Interviewer: What surface does this minibinder cover?

Designer: An exposed strand of a thioesterase from Rhodothermales, along with a neighbouring helix and nearby loops. The structures and binding effects here are all computed, not measured.

Interviewer: The target sequence is: MPEPLYTARLAVRWSDMDELGHVNNAVYQTYFEQARIELFERWAGDGEAWPGAPETGPVLVAVEAQFKKPVVYPATVVVRLTAGEAGRTSLPLDCELTIEGDEGTVYATARTVLVWIDRATGRAVRLPDAIRQRLASG

The 67-residue starting binder is: GRETLARLSEGPYRAVLTKSRDEEGNLVLTFVPEDPEAFEQDGDDAVVDPAAFRSLFERALEVARRV

Backbone model:
């Protein structure tokens, strides 16, 4: 089991549930998003919100998610992030979602793909050196 | 099988939201570009607008809420 790059802990809100009595499938995406925002803040330099800010930044271009077990309020979700093989401009991040008190059970998984872009032009750019250095030292 | 829930576009971006089941019967949702290499090979014609792509993703989430 690889060590995660980052582990986020996020409280489930009652309003995250739909009428079926568990967290709506779309809401899981907000947990994954928050987790990667926190990772990027951690990787960023002083005063930067993410690596390459403000001139470049990530865009989410793909998600595949599997929903294995429903999450029910109250709970705290635990999102563990690992990296897939980075491309020139792309970073796959794999997400594993468990809950506090049951961290041996996988409730959901996702693969997300981020691409760094030049925010003025929209062109894809090479991943920032800071990201490559973090992935290499892992 | 695999079911297309939506084909979404915003400017030059096109993506597909699909629903399927894995071998254990778990729900699988995918949101992927129809031309994923467009982002790797961004040339003169391809432009990634963060606001437009965010809008595309949020529209996909709204469709997914009904699944």
């Amino acid at each position: 089991m690889p060590e995660p790059l980052y582990t986020a802990r996020l409280a489930v809100r009652w309003s995250d549930m739909d009428e079926l009595g568990h967290v709506n499938n779309a809401v899981y995406q907000t947990y994954f998003e928050q987790a990667r925002i926190e990772l990027f803040e951690r990787w960023a330099g002083d005063g930067e919100a993410w690596p390459g800010a403000p001139e470049t930044g990530p865009v989410l271009v793909a998600v595949e998610a599997q929903f294995k077990k429903p999450v029910v309020y109250p709970a705290t979700v635990v999102v563990r992030l690992t990296a897939g093989e980075a491309g020139r401009t792309s970073l796959p991040l794999d997400c594993e979602l468990t809950i506090e008190g049951d961290e041996g059970t996988v409730y959901a998984t996702a693969r997300t793909v981020l691409v760094w872009i030049d925010r003025a032009t929209g062109r894809a750019v090479r991943l920032p050196d800071a990201i490559r250095q973090r992935l290499a030292s892992g | 099988g695999r079911e297309t829930l939506a084909r979404l576009s915003e400017g030059p971006y096109r993506a597909v939201l699909t629903k399927s089941r894995d071998e254990e019967g778990n729900l699988v949702l995918t949101f992927v570009p129809e031309d994923p290499e467009a982002f790797e090979q961004d040339g003169d014609d391809a432009v990634v607008d963060p606001a437009a792509f965010r809008s595309l993703f949020e529209r996909a989430l709204e469709v997914a809420r009904r699944v």

How do they meet?

Designer: The binder's third strand makes backbone hydrogen bonds with target Val63, Ala65 and Phe67. Its helix lies across target Ala26, Gln29 and Val59, and a loop reaches target Gly122.

Interviewer: The first candidate changes binder Asn26 to Arg and Glu40 to Thr. Asn26 rests against target Lys68, and Glu40 hydrogen-bonds to target Ser90. What is the binding consequence?

Designer: Greatly reduced binding is predicted. Arg26 puts a positive charge beside target Lys68, and Thr40 loses the hydrogen bond. Either could be costly.

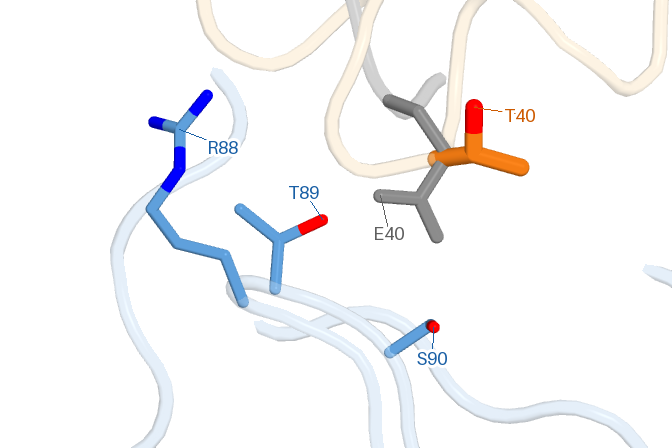
Binder Glu40 to Thr, with the old side chain gray, the new one orange, and target Arg88, Thr89 and Ser90 blue. These views use one predicted model apiece and draw its polar contacts as dashes; the description keeps to bonds found in a majority of the models.

Interviewer: Binder Glu24 grazes target Lys68, where Asn26 also rests. Would Glu24 to Tyr with Asn26 to Gln beat the starting design?

Designer: Probably not; it is predicted to fall far short. Tyr24 finds no stable partner, and Gln26 only brushes target Lys69. Leaving that Lys68 contact and removing a nearby negative charge may both hurt.

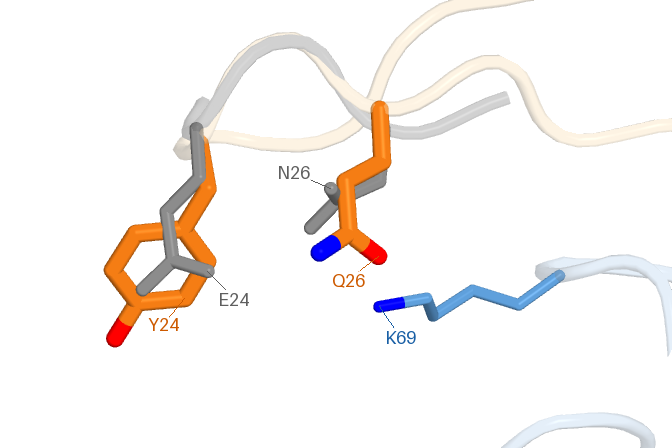
Binder Asn26 to Gln and Glu24 to Tyr near target Lys69, with the old binder overlaid on the new pose.

Interviewer: In the binder's helix, Phe57 contacts target Gln29, Leu60 and Val63, and Leu61 contacts target Ala26 and Gln29. Say we change Phe57 to Met and Leu61 to Ile. Gain, loss, or no real change?

Designer: A large predicted loss. Ile61 keeps both partners, but Met57 keeps only target Val63, suggesting that the broad ring spans this patch better.

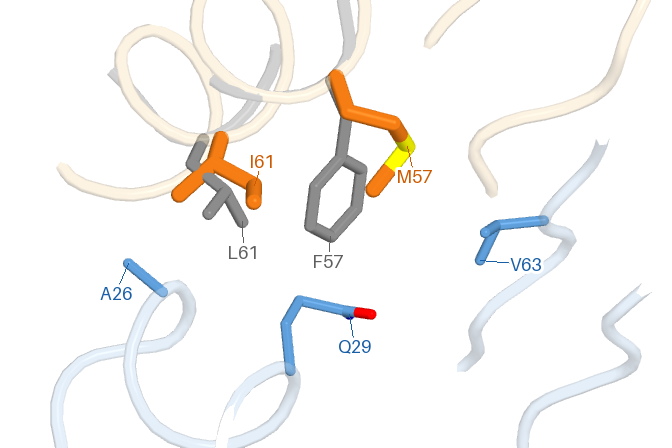
Binder Phe57 to Met and Leu61 to Ile near target Ala26, Gln29 and Val63, with the old binder overlaid on the new pose.

Interviewer: Binder Val28 lies against target Glu64 and Gln66, and Pro50 against target Val59 and Ile117. What follows from Val28 to Tyr with Pro50 to Trp?

Designer: Reduced binding, as modelled. Tyr28 hydrogen-bonds to target Gln66, but the new side chains lose the packing on target Glu64 and Ile117. The larger rings may fit poorly.

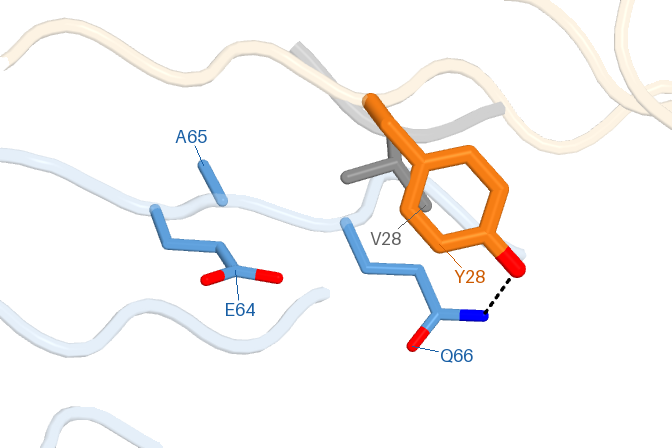
Binder Val28 to Tyr beside target Glu64, Ala65 and Gln66.

Interviewer: Arg59, in the binder's helix, has no lasting target contact. Would Arg59 to Gln beat the starting design?

Designer: Most likely, yes; predicted binding improves, making this the best design so far. Gln59 has no lasting contact either. Binder Phe31 gains packing on target Ala62 while binder Phe53 loses it on target Leu60, so the contacts offer no clear explanation.

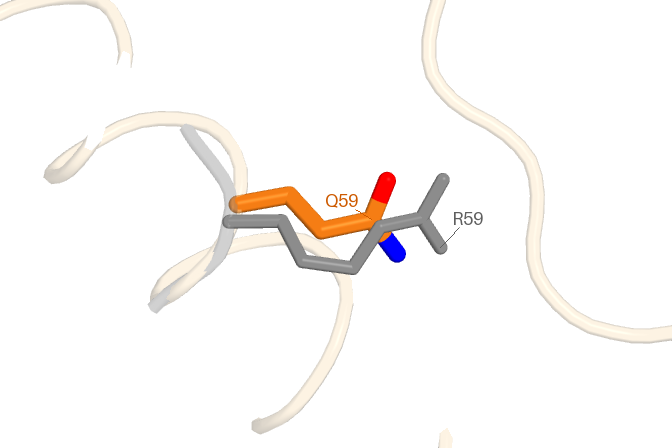
Binder Arg59 to Gln, with no target residue close enough to draw.

Interviewer: Binder Leu29 pairs its backbone with target Ala65 and leans on target Phe67. Say we change Leu29 to Ile, plus Leu61 to Ile over target Ala26 and Gln29. Gain, loss, or neither?

Designer: A large computed loss. Ile29 keeps its contacts, but Ile61 now only skims its partners. Isoleucine branches close to the backbone, which may suit the helix poorly, though neither edit is isolated.

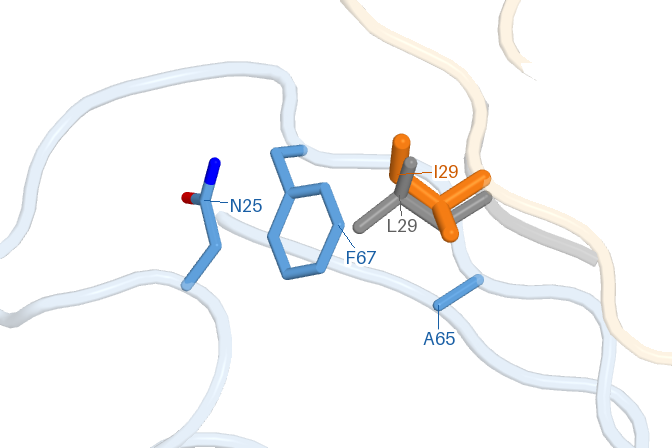
Binder Leu29 to Ile beside target Asn25, Ala65 and Phe67.

Interviewer: Binder Val32 grazes target Val61 and Ala62, and Ala46 shares a backbone hydrogen bond with target Ala124. How would you summarise Val32 to Ala with Ala46 to Val?

Designer: Enhanced binding is predicted, and both edits carry forward with Gln59. The strand's Ala32 and the loop's Val46 keep the same contacts, while binder Phe57 picks up packing on target Val63. A subtle change in seating may help, but neither edit can take the credit alone.

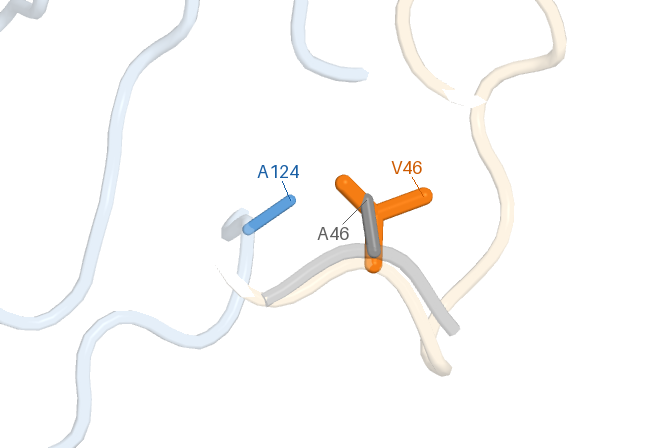
Binder Ala46 to Val beside target Ala124.

Interviewer: Binder Arg2 sits in a loop without a steady target partner. Would Arg2 to Glu beat the best design so far?

Designer: Probably not; they are predicted to be even. Glu2 also lacks a partner, which likely makes the charge reversal unimportant. Arg2 stays.

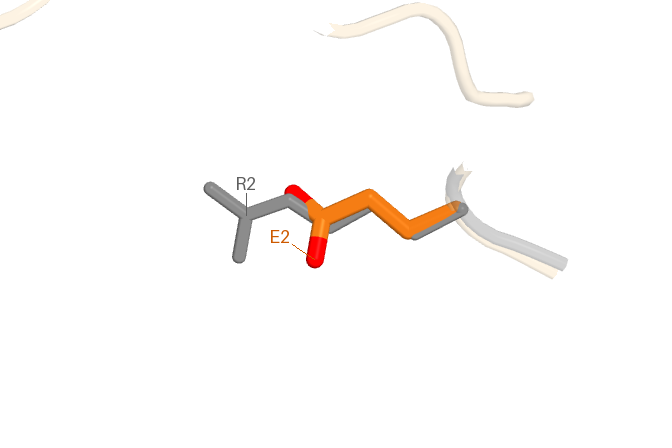
Binder Arg2 to Glu, with no target residue close enough to draw.

Interviewer: Ala64, in the binder's helix, lightly touches target Asn25 and Ala26. Say we change Ala64 to Val. Gain, loss, or no real change?

Designer: No real change is expected. Valine sits more firmly against both, but the extra contact apparently adds little, and Ala64 stays.

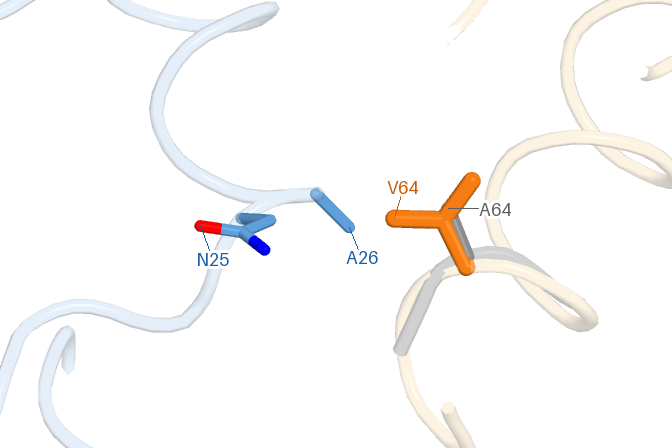
Binder Ala64 to Val beside target Asn25 and Ala26.

Interviewer: Binder Val48 nestles against target Val59 and Ile117 and makes a backbone bond with target Gly122. What follows from Val48 to Gln, plus Leu29 to Tyr at target Ala65 and Phe67?

Designer: Sharply reduced binding is predicted. Tyr29 retains its contacts, whereas Gln48 loses its own and merely brushes target Thr121. A polar amide probably suits that hydrophobic patch badly, though the tyrosine may contribute.

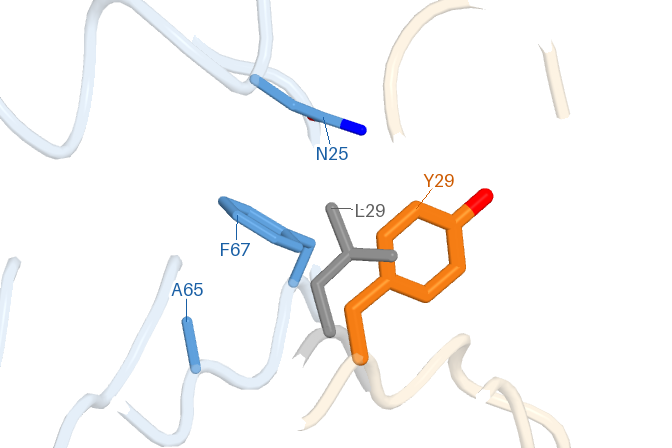
Binder Leu29 to Tyr beside target Asn25, Ala65 and Phe67.

Interviewer: Phe39, in a binder loop, now only grazes target Val61. Would Phe39 to Val beat the best design so far?

Designer: Probably not; they come out level in the prediction, so the edit is dropped. Val39 does settle against target Val61, suggesting that a ring is not essential here.

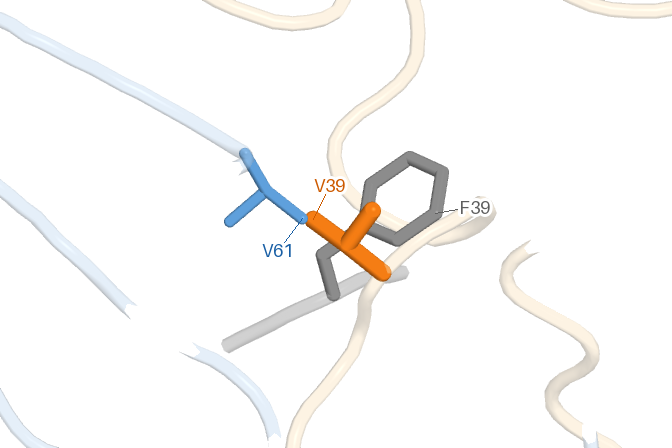
Binder Phe39 to Val beside target Val61.

Interviewer: Binder Pro50 rests on target Ile117, and Arg54 forms a salt bridge with target Glu33. Say we change Pro50 to Thr and Arg54 to Asn. Gain, loss, or neither?

Designer: A large modelled loss. Thr50 only skims target Val59 and Ile117, and the shorter, neutral Asn54 loses the bridge. Binder Val46 also loses its backbone bond, so this end of the helix and the adjoining loop may be loosened.

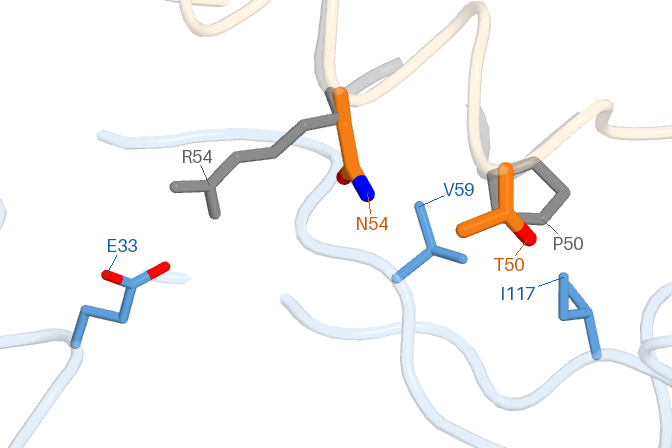
Binder Pro50 to Thr and Arg54 to Asn beside target Glu33, Val59 and Ile117.

Interviewer: Binder Arg65 lies against target Asn24 and Ala26, with a backbone hydrogen bond to the former. What is the consequence of Arg65 to Val?

Designer: Reduced predicted binding. The hydrogen bond survives but the packing goes, probably because valine lacks arginine's reach.

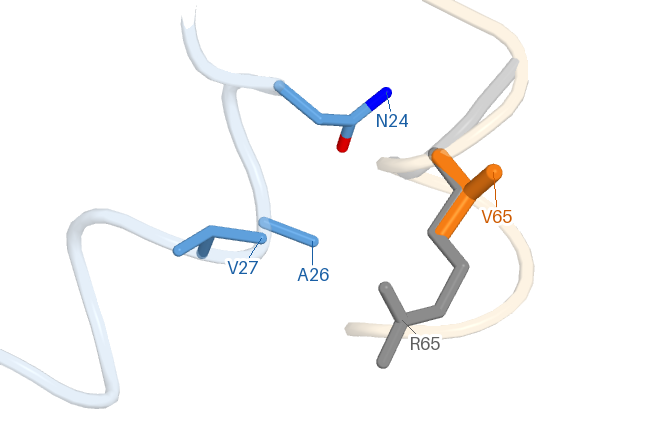
Binder Arg65 to Val beside target Asn24, Ala26 and Val27.

Interviewer: Binder Phe57 and Leu61 together cover target Ala26, Gln29, Leu60 and Val63. Would Phe57 to Ala with Leu61 to Val beat the best design so far?

Designer: Probably not; the prediction puts it far behind. Ala57 holds no contact, and the binder's Val61 hardly reaches target Ala26. Smaller side chains likely leave this surface underfilled.

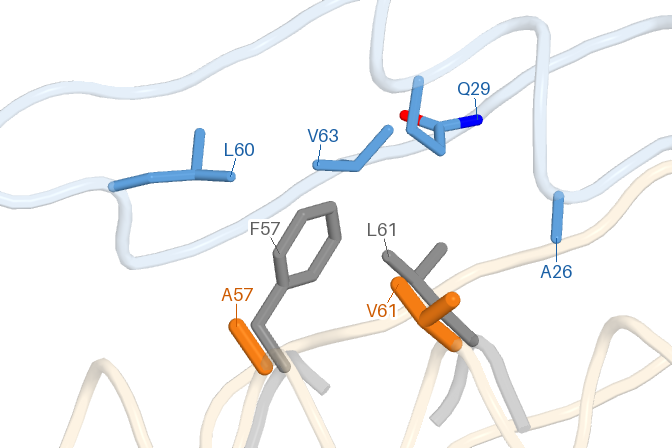
Binder Phe57 to Ala and Leu61 to Val beside target Ala26, Gln29, Leu60 and Val63.

Interviewer: Binder Asp44 has a salt bridge with target Arg88 and a backbone hydrogen bond to target Arg123. Say we change Asp44 to Gly. Gain, loss, or no real change?

Designer: No real change is computed, and Asp44 stays. Glycine loses both bonds, while binder Pro50 gains packing on target Val59. Such loop interactions may be worth little when water competes for them.

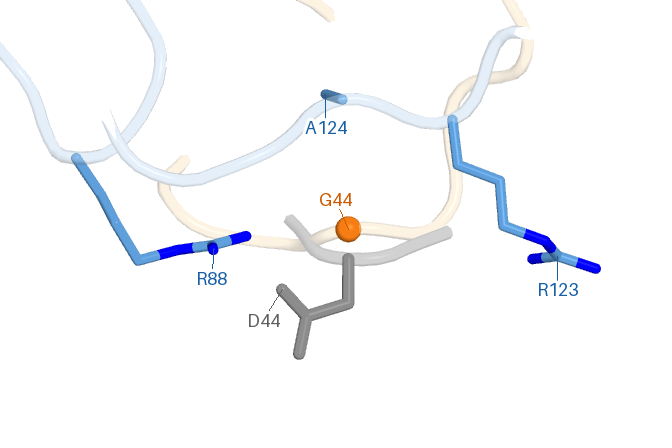
Binder Asp44 to Gly beside target Arg88, Arg123 and Ala124.

Interviewer: Binder Asn26 rests on target Lys68, and Ala64 grazes target Asn25 and Ala26. How would you summarise Asn26 to Glu with Ala64 to Tyr?

Designer: Greatly reduced binding is expected. Glu26 forms a salt bridge with target Lys69 but leaves Lys68, and Tyr64 only brushes target Asn25. Binder Phe31 loses packing on target Val61 and Ala62, hinting at a disturbed fit.

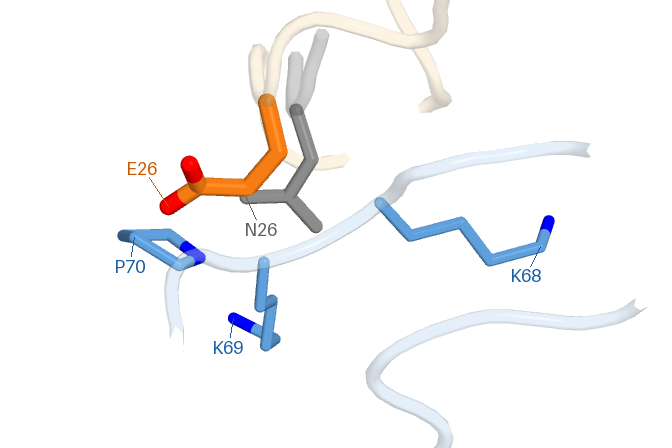
Binder Asn26 to Glu near target Lys68, Lys69 and Pro70, with the old binder overlaid on the new pose.

Interviewer: Binder Ala38 has no stable target contact, and Phe39 just reaches target Val61. Would Ala38 to Ile with Phe39 to Tyr beat the best design so far?

Designer: Most likely, yes; modelled binding improves, and both edits are kept. Both side chains press against target Val61, and Tyr39 also meets target Val113. Together they probably bury more of this hydrophobic surface.

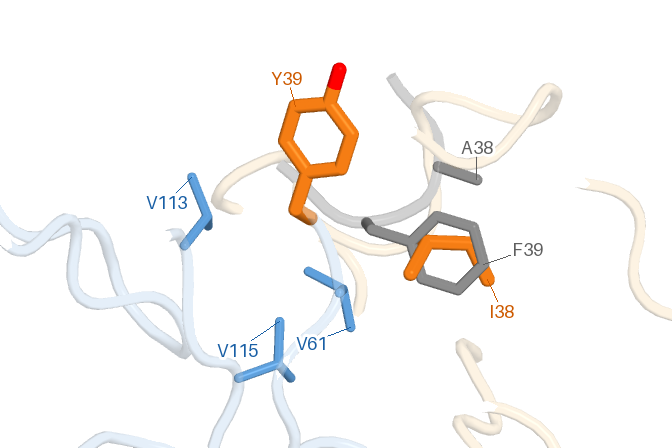
Binder Phe39 to Tyr and Ala38 to Ile beside target Val61, Val113 and Val115.

Interviewer: Binder Glu40 now has no steady partner, while Phe53 covers target Val59 and Val61. Say we change Glu40 to Asn and Phe53 to Leu. Gain, loss, or neither?

Designer: A predicted loss. Asn40 grazes target Thr89, and Leu53 keeps only target Val59. Binder Phe31 and Ile38 also lose their packing on target Val61, so the Phe53 ring may support the whole cluster.

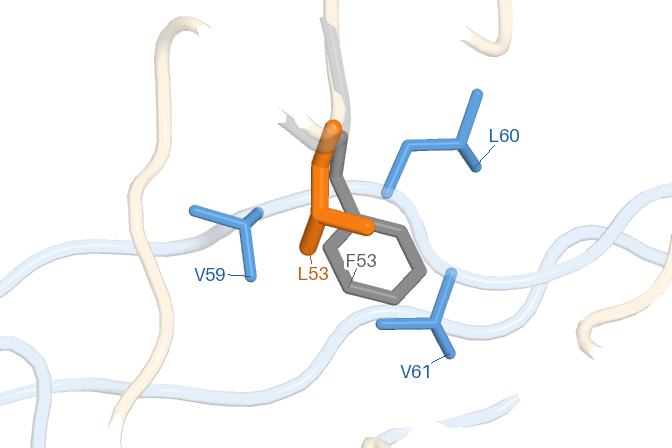
Binder Phe53 to Leu beside target Val59, Leu60 and Val61.

Interviewer: Which design is best overall?

Designer: The binder carrying Val32 to Ala, Ala38 to Ile, Phe39 to Tyr, Ala46 to Val and Arg59 to Gln. It is predicted to bind far better than the start, with a confidently modelled interface.

Its sequence is: GRETLARLSEGPYRAVLTKSRDEEGNLVLTFAPEDPEIYEQDGDDVVVDPAAFRSLFEQALEVARRV

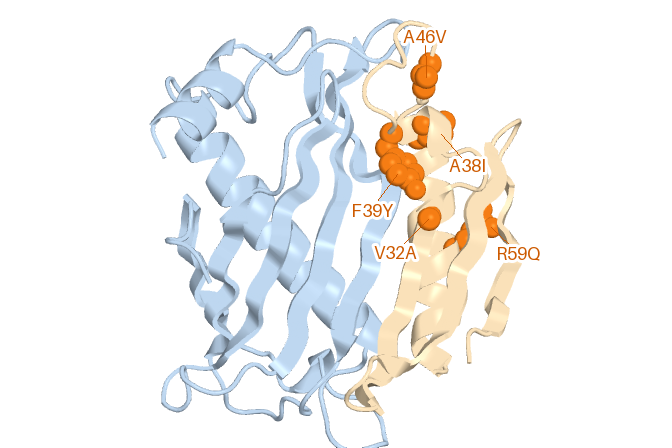
The whole final complex, with the target pale blue, the binder pale orange, and side chains that differ from the start as orange spheres.

Interviewer: What does this target want from a binder?

Designer: The predictions favor backbone pairing through binder Leu27, Leu29 and Phe31, flanked by hydrophobic packing. Binder Ile38, Tyr39, Val48, Pro50 and Phe53 cover the patch formed by target Val59, Val61, Val113 and Ile117. Along the binder's helix, they favor a positive Arg54 facing target Glu33, an aromatic Phe57, leucine at 61 and a long side chain at 65. Near target Lys68, they favor keeping binder Asn26.

Many of these preferences rest on paired edits, so individual contributions remain uncertain. Still, the predictions argue against shrinking the helix's contact residues, placing isoleucine or valine at binder position 61, making position 48 polar, or counting on a new salt bridge or hydrogen bond to make up for lost packing.